Designing an antibody against a bacterial helix-turn-helix protein

The target is a bacterial protein containing a Cro/C1-type helix-turn-helix DNA-binding domain.

Target sequence: MNKLKLKSFMVLNCDTLETLSKALGITTVTLCYKMNEYKGSEFKQSEIASIKERYNLTPKEIEEIFFN

The binder is an antibody Fv, made of heavy and light variable domains.

Starting design: VH: QVQLQQSGPELVRPGVSVKISCKGSGYTFTKFYMHWVKQSHAESLEWIGVIYAEDGETNYNQKFKDKATMTVDISSSTAYLELARLTSEDSAIYYCARSRKRRRPMLYWGQGTLVTVSS VL: DIVMTQTPKFLLVSAGDKVTITCKASQSVDNDVTWYQQKPGQSPKLLIYYASWQRAGVPDRFTGSGYGTDFTFTISTVQAEDLAVYFCQQFYSDTATFGGGTKVEIK

In silico complex, binder last:
Amino acid sequence: MNKLKLKSFMVLNCDTLETLSKALGITTVTLCYKMNEYKGSEFKQSEIASIKERYNLTPKEIEEIFFN
Amino acid sequence: QVQLQQSGPELVRPGVSVKISCKGSGYTFTKFYMHWVKQSHAESLEWIGVIYAEDGETNYNQKFKDKATMTVDISSSTAYLELARLTSEDSAIYYCARSRKRRRPMLYWGQGTLVTVSS
Amino acid sequence: DIVMTQTPKFLLVSAGDKVTITCKASQSVDNDVTWYQQKPGQSPKLLIYYASWQRAGVPDRFTGSGYGTDFTFTISTVQAEDLAVYFCQQFYSDTATFGGGTKVEIK
């Protein structure tokens, strides 16, 4: 995943690791691991869908963050 | 711009092997998975398997385990598919396709490589 | 292996018609379904993923829906340029599998 692009949307939407992790139903540590791909950690489809809705991401933005 | 460029058409005799290539450009090759897909005719697509470019770890469709060997060369950003002991049933177009993770959408495809096995 | 049964095999339609293609999975694949378009002489192009998520740059007339075993792909108002073979594909299991394809021809 593209960590810098996700962080830019977090800043634009006034999110921290704490507020985003709460919205996703995961711990801040788990969110950090997924953003850094630590030991193959990755976002679930449901978490990607939640981020898409929360930030009103376009198809291009979703692809750039999670699938490119 | 992400691009997958495959090697040219192959005309081969039965019983020999062929090795085709897929060069990835416009992205960090080692961070992505490369899939191979066989198209025997217009309405027949079969997934051969996937290889992780960083470490060469593979997952094969059981149907192709004794037929196909997938490898990568990180230095040239190229994935390879080798097909052994060719028969007429191996005549097909072979595609490479890239995904971000092993079980994720294949968003980018190569142009295909035609392999023809003639008697 | 998860069998993807795609219907119909063939459609002959007029420009402006609605096209509906279905795929039925032999077991639940959640929403891990992709729809491809393959025009003559071209490689497959991914249009829809996760059953309903439209790929960037794909026209709005192409939509998908479904969860579990039953999936639908729709072209709301077919155009002449939509002449192609369409495929579903599941990526739920370790072995991806494709539907048998649907050839769409325009009168």
């Amino acid at each position: 995943m593209n960590k810098l692009k996700l962080k830019s949307f977090m800043v634009l939407n006034c999110d921290t690791l704490e507020t985003l992790s709460k919205a996703l139903g995961i711990t801040t540590v788990t969110l950090c691991y997924k953003m850094n791909e630590y030991k193959g950690s990755e976002f679930k489809q449901s978490e990607i869908a939640s981020i898409k809705e929360r930030y009103n991401l376009t198809p291009k933005e979703i692809e750039e963050i999670f699938f490119n | 711009q992400v691009q997958l460029q495959q090697s040219g058409p192959e005309l081969v005799r039965p019983g020999v092997s062929v090795k085709i290539s897929c060069k990835g450009s416009g992205y960090t090759f080692t961070k992505f998975y490369m899939h191979w897909v066989k198209q025997s005719h217009a309405e027949s697509l079969e997934w051969i398997g996937v290889i992780y470019a960083e470490d060469g770890e593979t997952n094969y469709n059981q149907k192709f385990k004794d037929k196909a060997t997938m490898t990568v060369d990180i230095s040239s950003s190229t994935a390879y598919l080798e097909l052994a002991r060719l028969t007429s049933e191996d005549s097909a177009i072979y595609y490479c396709a890239r995904s971000r993770k092993r079980r994720r959408p294949m968003l980018y495809w190569g142009q295909g490589t035609l392999v023809t096995v003639s008697s | 292996d998860i069998v993807m049964t795609q219907t119909p095999k063939f459609l002959l339609v007029s420009a402006g018609d609605k096209v509906t293609i279905t795929c039925k999975a032999s077991q639940s694949v959640d929403n891990d379904v992709t729809w491809y378009q393959q025009k003559p002489g071209q490689s497959p192009k991914l249009l829809i993923y996760y059953a309903s998520w439209q790929r960037a740059g794909v026209p709005d007339r192409f939509t998908g829906s479904g969860y579990g075993t039953d999936f639908t792909f729709t072209i709301s108002t077919v155009q002449a340029e939509d002449l192609a073979v369409y495929f579903c594909q599941q990526f739920y299991s370790d072995t991806a599998t494709f539907g048998g394809g649907t050839k769409v021809e325009i009168k």

The site combines a helical surface, including nonpolar I48, I62 and F67 and acidic E63, with loops bearing E37, E42, F43 and the terminal N68. Numbering runs sequentially along each chain, not by an antibody scheme. Binder residues are marked heavy or light, and unmarked residues belong to the target.

All structures here are computed, and every statement about binding is a prediction from the modeled interface, not a measurement. Each candidate is built on, and compared with, the working design, which is the best so far.

1. Does combining heavy F32K, light Y49H and light W53F enhance binding? Prediction: No, it reduces binding sharply. In the starting design, heavy F32 rests against N68, light Y49 against F67, and light W53 against I48, A49 and I62. The candidate cannot be placed reliably, so its contacts are unknown. Smaller rings may cover the nonpolar surface less well, but no single mutation can be blamed.

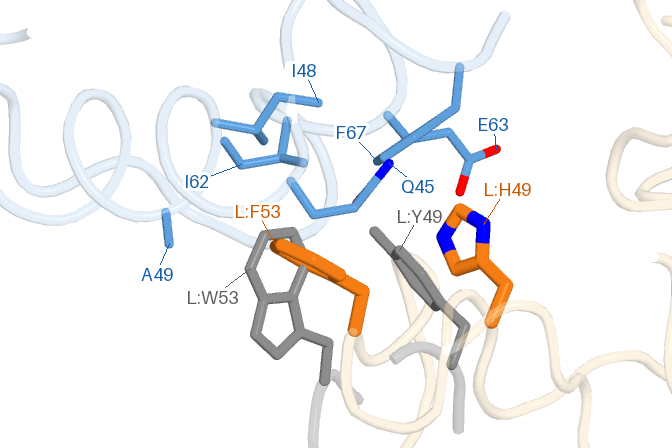
Light W53F and Y49H are shown near target I48, A49, I62 and F67, with old side chains gray, new ones orange and target residues blue. Here and below, any dashes link polar atoms that lie close in one sampled model; the text counts only contacts that most of the models share.

2. Do light N31S and Y50R reduce affinity for the target? Prediction: Yes, affinity seems to decrease. Light N31 only grazes Q45, and serine makes no lasting contact. Arginine at light 50 still meets Q45 but gives up the tyrosine's packing on F67, suggesting that a ring suits this spot better than a charge. The salt bridge from light R55 to E63 also disappears.

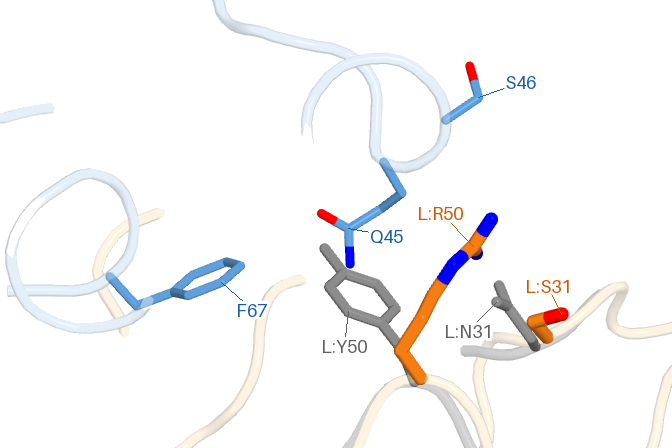
Light Y50R and N31S are shown with target Q45, S46 and F67.

3. What do heavy R104Y and P105A do to binding? Prediction: They enhance it. Tyrosine at heavy 104 loses the arginine's salt bridge to E42 but keeps the hydrogen bond to the F43 backbone and the packing on F67. Alanine at heavy 105 gives up the proline's contact with F67, and light R55 loses its bridge to E63. These losses do not explain the gain, though an aromatic ring may fit better beside F67. This candidate becomes the working design.

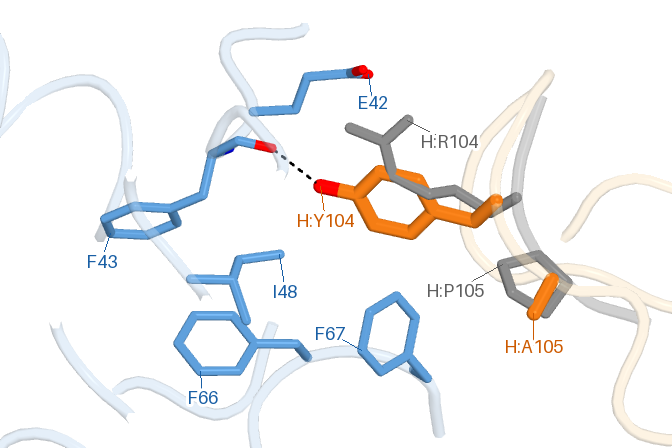
Heavy R104Y and P105A are shown with target E42, F43 and F67.

4. Do heavy R100G, K101R and R102P together strengthen binding? Prediction: No, they weaken it greatly. Beforehand, heavy R100 and K101 form salt bridges with E37 and lie against F67 and E42 respectively, while heavy R102 has no stable contact. The candidate has no dependable bound structure. Glycine removes a charged anchor, and glycine and proline could both reshape this loop, CDR-H3.

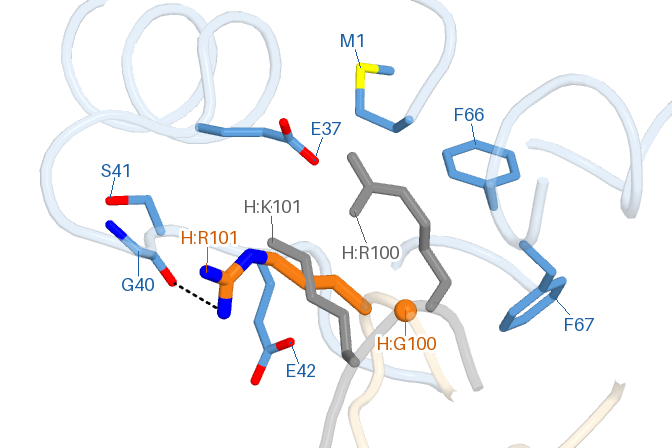
Heavy K101R and R100G are shown with target E37, E42 and F67.

5. Do heavy Y52D and light W53F lower affinity? Prediction: Yes, affinity seems to fall steeply. Heavy Y52 has no regular partner on the target, whereas light W53 spans I48, A49, K52 and I62. No convincing pose emerges after the mutations. Phenylalanine may be too small for that patch, although the new aspartate could also do harm indirectly.

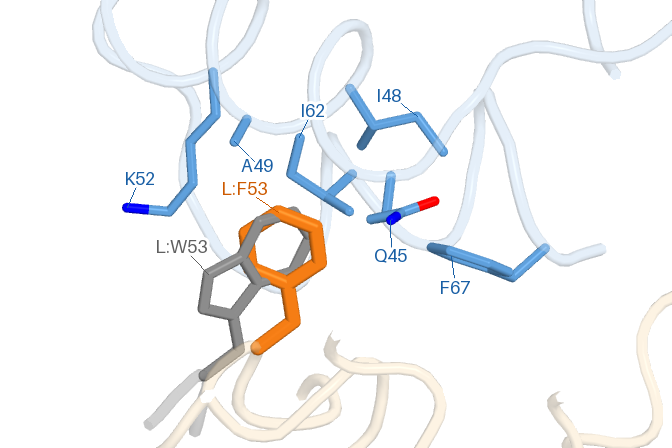
Light W53F is shown with target I48, A49, K52 and I62.

6. How do heavy F32Y and light R55Y affect binding? Prediction: They impair it severely. In the working design, heavy F32 leans on N68 and light R55 just brushes P59 and E63. The candidate's placement is uncertain, and these modest contacts do not explain so large a drop. Removing a positive charge near E63 is one possible contributor.

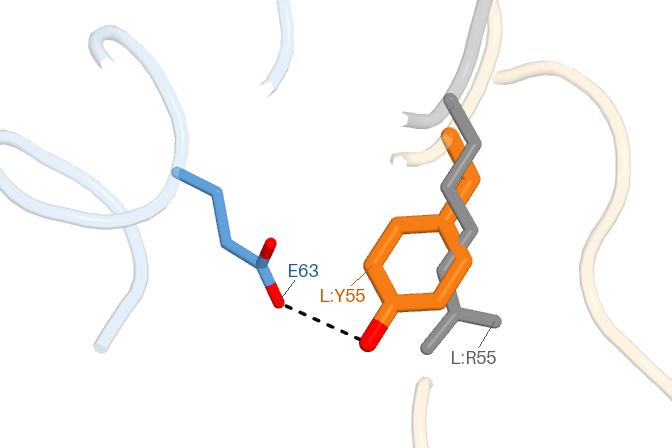
Light R55Y is shown with target E63.

7. Does pairing heavy Y104R with light N31G enhance binding? Prediction: No, it reduces binding a great deal. Arginine, like tyrosine, bonds to the F43 backbone and touches F67, but its earlier salt bridge with E42 does not return. Glycine removes the hydrogen bond that light N31 makes to Q45 in the working design. The result fits a preference for tyrosine at heavy 104, though the lost bond may matter too.

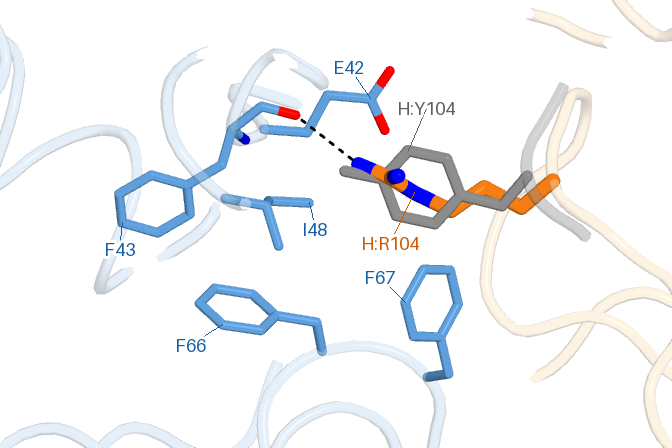
Heavy Y104R is shown with target E42, F43 and F67.

8. Do heavy F32I, heavy L107M and light R55K reduce affinity? Prediction: No, affinity seems to increase. Lysine at light 55 forms a salt bridge with E63, which the arginine only grazed. Flexible, nonpolar methionine at heavy 107 keeps the leucine's packing on F67. Heavy I32 no longer reaches N68, and heavy R98 loses its hydrogen bond there, but heavy R100 now packs against N68 and bonds to its backbone. The credit cannot be divided, and all three mutations enter the working design.

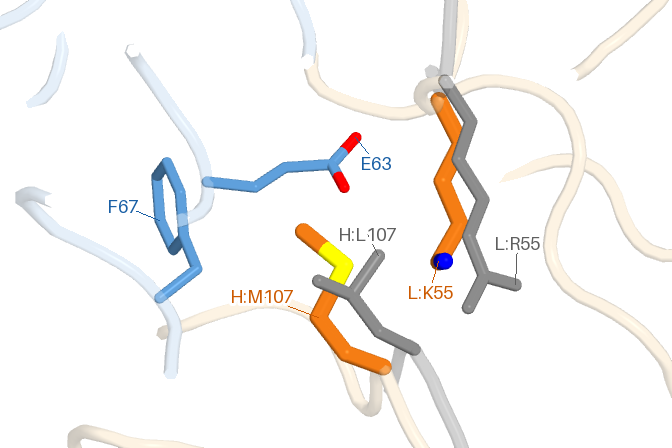
Heavy L107M and light R55K are shown with target E63 and F67.

9. What do heavy M107F and light K55R do to binding? Prediction: They impair it. Phenylalanine touches E63 as well as F67, while arginine reduces the E63 salt bridge to a glancing contact. Heavy K101 gains contact with F67 but loses its bridge to E37. The hydrogen bonds from heavy Y104 to F43 and from light N31 to Q45 also vanish. Such scattered losses suggest that the interface shifts.

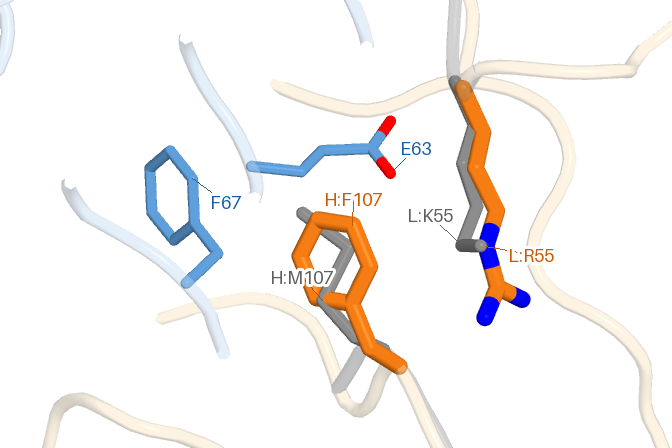
Heavy M107F and light K55R are shown with target E63 and F67.

10. Do heavy R102G, light Y50N and light W53M improve binding? Prediction: No, binding is much weaker. Heavy R102 has no consistent contact to lose, but light Y50 covers Q45 and F67, and light W53 covers the patch around I48. The model finds no trustworthy pose for the candidate. Losing both broad rings from CDR-L2 plausibly leaves too little surface against the helices.

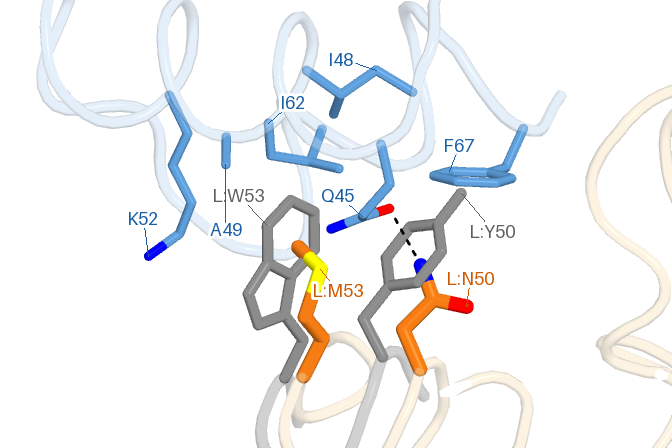
Light W53M and Y50N are shown with target Q45, I48, A49 and F67.

11. Do heavy K101S, heavy M107F and light N31E cost any affinity? Prediction: No, affinity seems about steady. Serine replaces the lysine's contacts, including the E37 salt bridge and a bond to the S41 backbone, with a hydrogen bond to E42. Heavy F107 again meets E63 and F67, and light E31 touches Q45 without the asparagine's hydrogen bond. Light Y50 leaves F67, and light K55 loses its bridge to E63. Neither salt bridge appears indispensable, but the working design stays as it is.

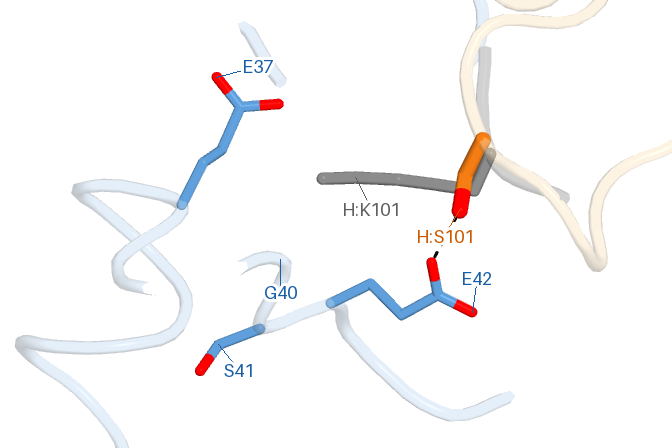
Heavy K101S is shown with target E37, S41 and E42.

12. How does binding respond to heavy R100G with light Y50L? Prediction: It is badly impaired. Heavy R100 links E37, F67 and N68, and light Y50 lies against Q45 and F67. The candidate has no reliable pose. Glycine cannot supply the arginine's charge or reach, and leucine lacks the tyrosine's flat face, so either could be responsible.

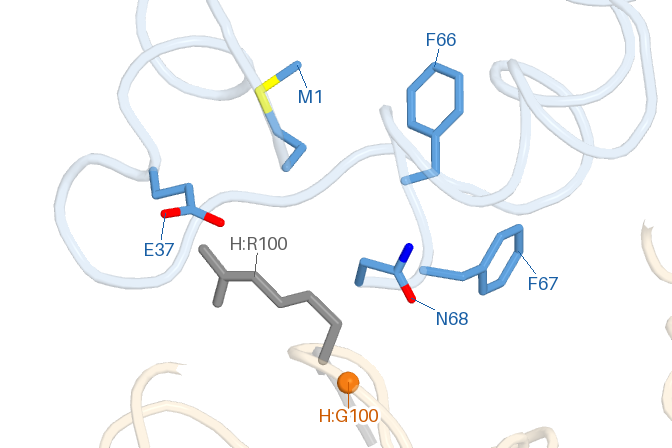
Heavy R100G is shown with target E37, F67 and N68.

13. Do heavy K101S, heavy A105P and light K55R enhance binding? Prediction: Yes, they enhance it. Serine again trades the lysine's contacts for a hydrogen bond to E42. Proline restores packing on F67 that alanine lacked, and heavy Y104 now reaches I48. Light R55 only skims P59 and E63, forfeiting the salt bridge, and heavy R100 stops packing on N68 while keeping its hydrogen bond. Better nonpolar packing may outweigh the lost charge pairs. This candidate becomes the working design.

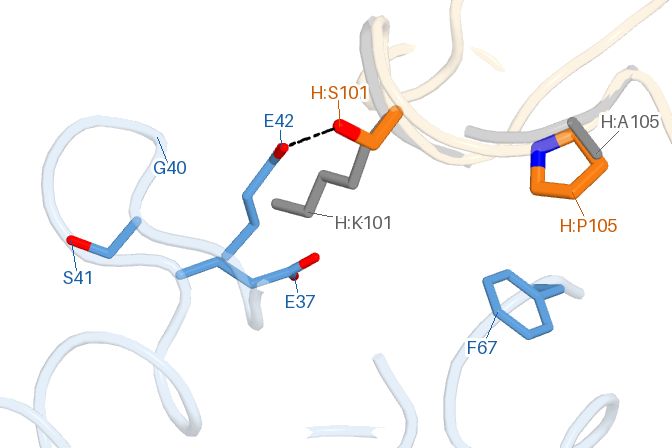
Heavy K101S and A105P are shown with target E37, E42 and F67.

14. Do heavy R103K and P105L reduce affinity? Prediction: Yes, affinity seems to decline. Either residue at heavy 103 hardly meets E42, and leucine, like proline, rests on F67. Heavy R100 regains packing on N68, but heavy S101 loses its bond to E42, and heavy Y104 loses its F43 bond and I48 contact. Proline's rigidity may help hold these neighbors in place.

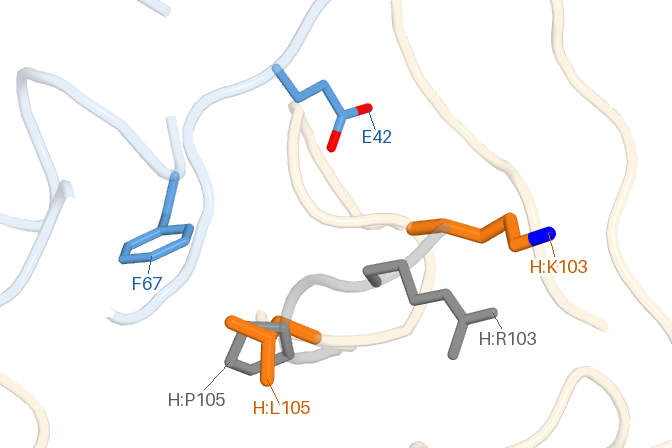
Heavy P105L and R103K are shown with target E42 and F67.

15. What do heavy R100G, heavy S101T and light R55P do to binding? Prediction: They impair it greatly. Glycine abandons E37 and N68 and scarcely reaches F67, while threonine swaps the E42 hydrogen bond for packing on F67. Light 55 remains marginal. Heavy Y104 loses its hold on F43, I48 and F67. New contacts from heavy R98 to N68, the heavy R102 backbone to E42, and heavy M107 to E63 apparently cannot compensate.

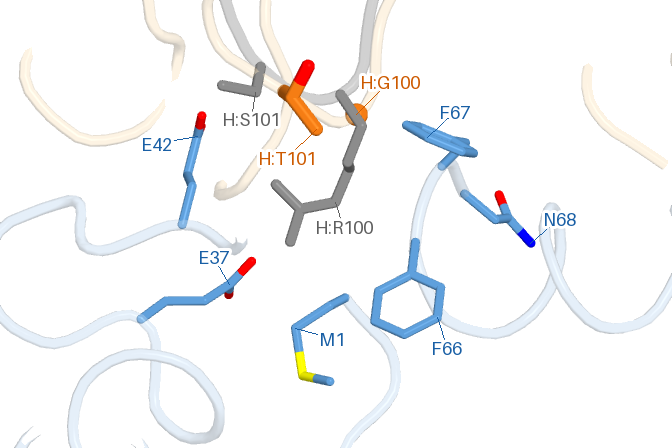
Heavy R100G and S101T are shown with target E37, E42, F67 and N68.

16. Do heavy R100L and light Y49T strengthen binding? Prediction: No, they reduce it sharply. Leucine can form neither the arginine's salt bridge to E37 nor its hydrogen bond to N68, and threonine is much shorter than the tyrosine that lies against F67. The pose is too uncertain to show new contacts, and either loss could account for the drop.

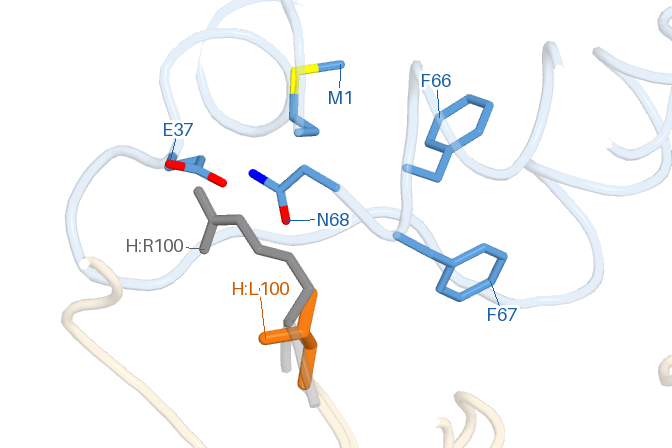
Heavy R100L is shown with target E37, F67 and N68.

Candidate 13 is the best overall, with a confidently modeled interface and far better predicted binding than the start. It carries heavy F32I, K101S, R104Y and L107M, while heavy 105 and light 55 have returned to their original residues.

Final design: VH: QVQLQQSGPELVRPGVSVKISCKGSGYTFTKIYMHWVKQSHAESLEWIGVIYAEDGETNYNQKFKDKATMTVDISSSTAYLELARLTSEDSAIYYCARSRSRRYPMMYWGQGTLVTVSS VL: DIVMTQTPKFLLVSAGDKVTITCKASQSVDNDVTWYQQKPGQSPKLLIYYASWQRAGVPDRFTGSGYGTDFTFTISTVQAEDLAVYFCQQFYSDTATFGGGTKVEIK

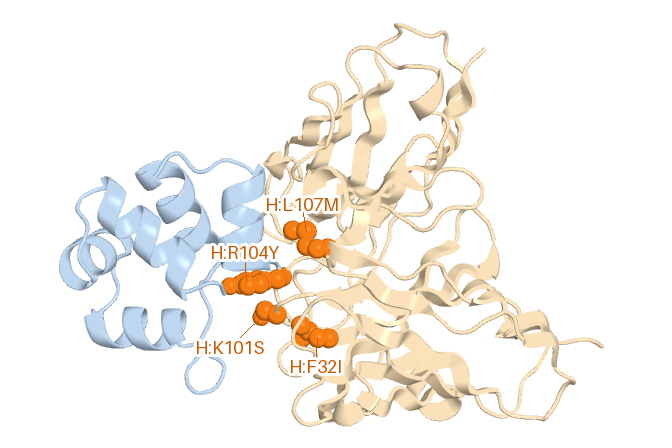
The final complex shows the target in pale blue, the binder in pale orange, and side chains that differ from the start as orange spheres.

What does this target want from a binder? The predictions favor surrounding F67 with aromatic and nonpolar side chains: heavy Y104, P105 and M107, and light Y49 and Y50. They favor a large ring, light W53, over I48, A49 and K52. At heavy 100 they favor arginine, whose length and charge let it pair with E37, lie along F67 and bond to the N68 backbone.

Hydrogen bonds complete the modeled interface, running from heavy Y104 to the F43 backbone, heavy S101 to E42, heavy Y108 to N68, and the light A56 backbone to E63. Salt bridges from heavy 101, heavy 104 and light 55 appear dispensable, so not every glutamate needs an opposing charge.

The predictions argue against replacing heavy R100 or giving up the native rings at light 49, 50 and 53. Every candidate that does so is predicted to bind worse, although each carries several mutations, so the case for any one position remains an inference.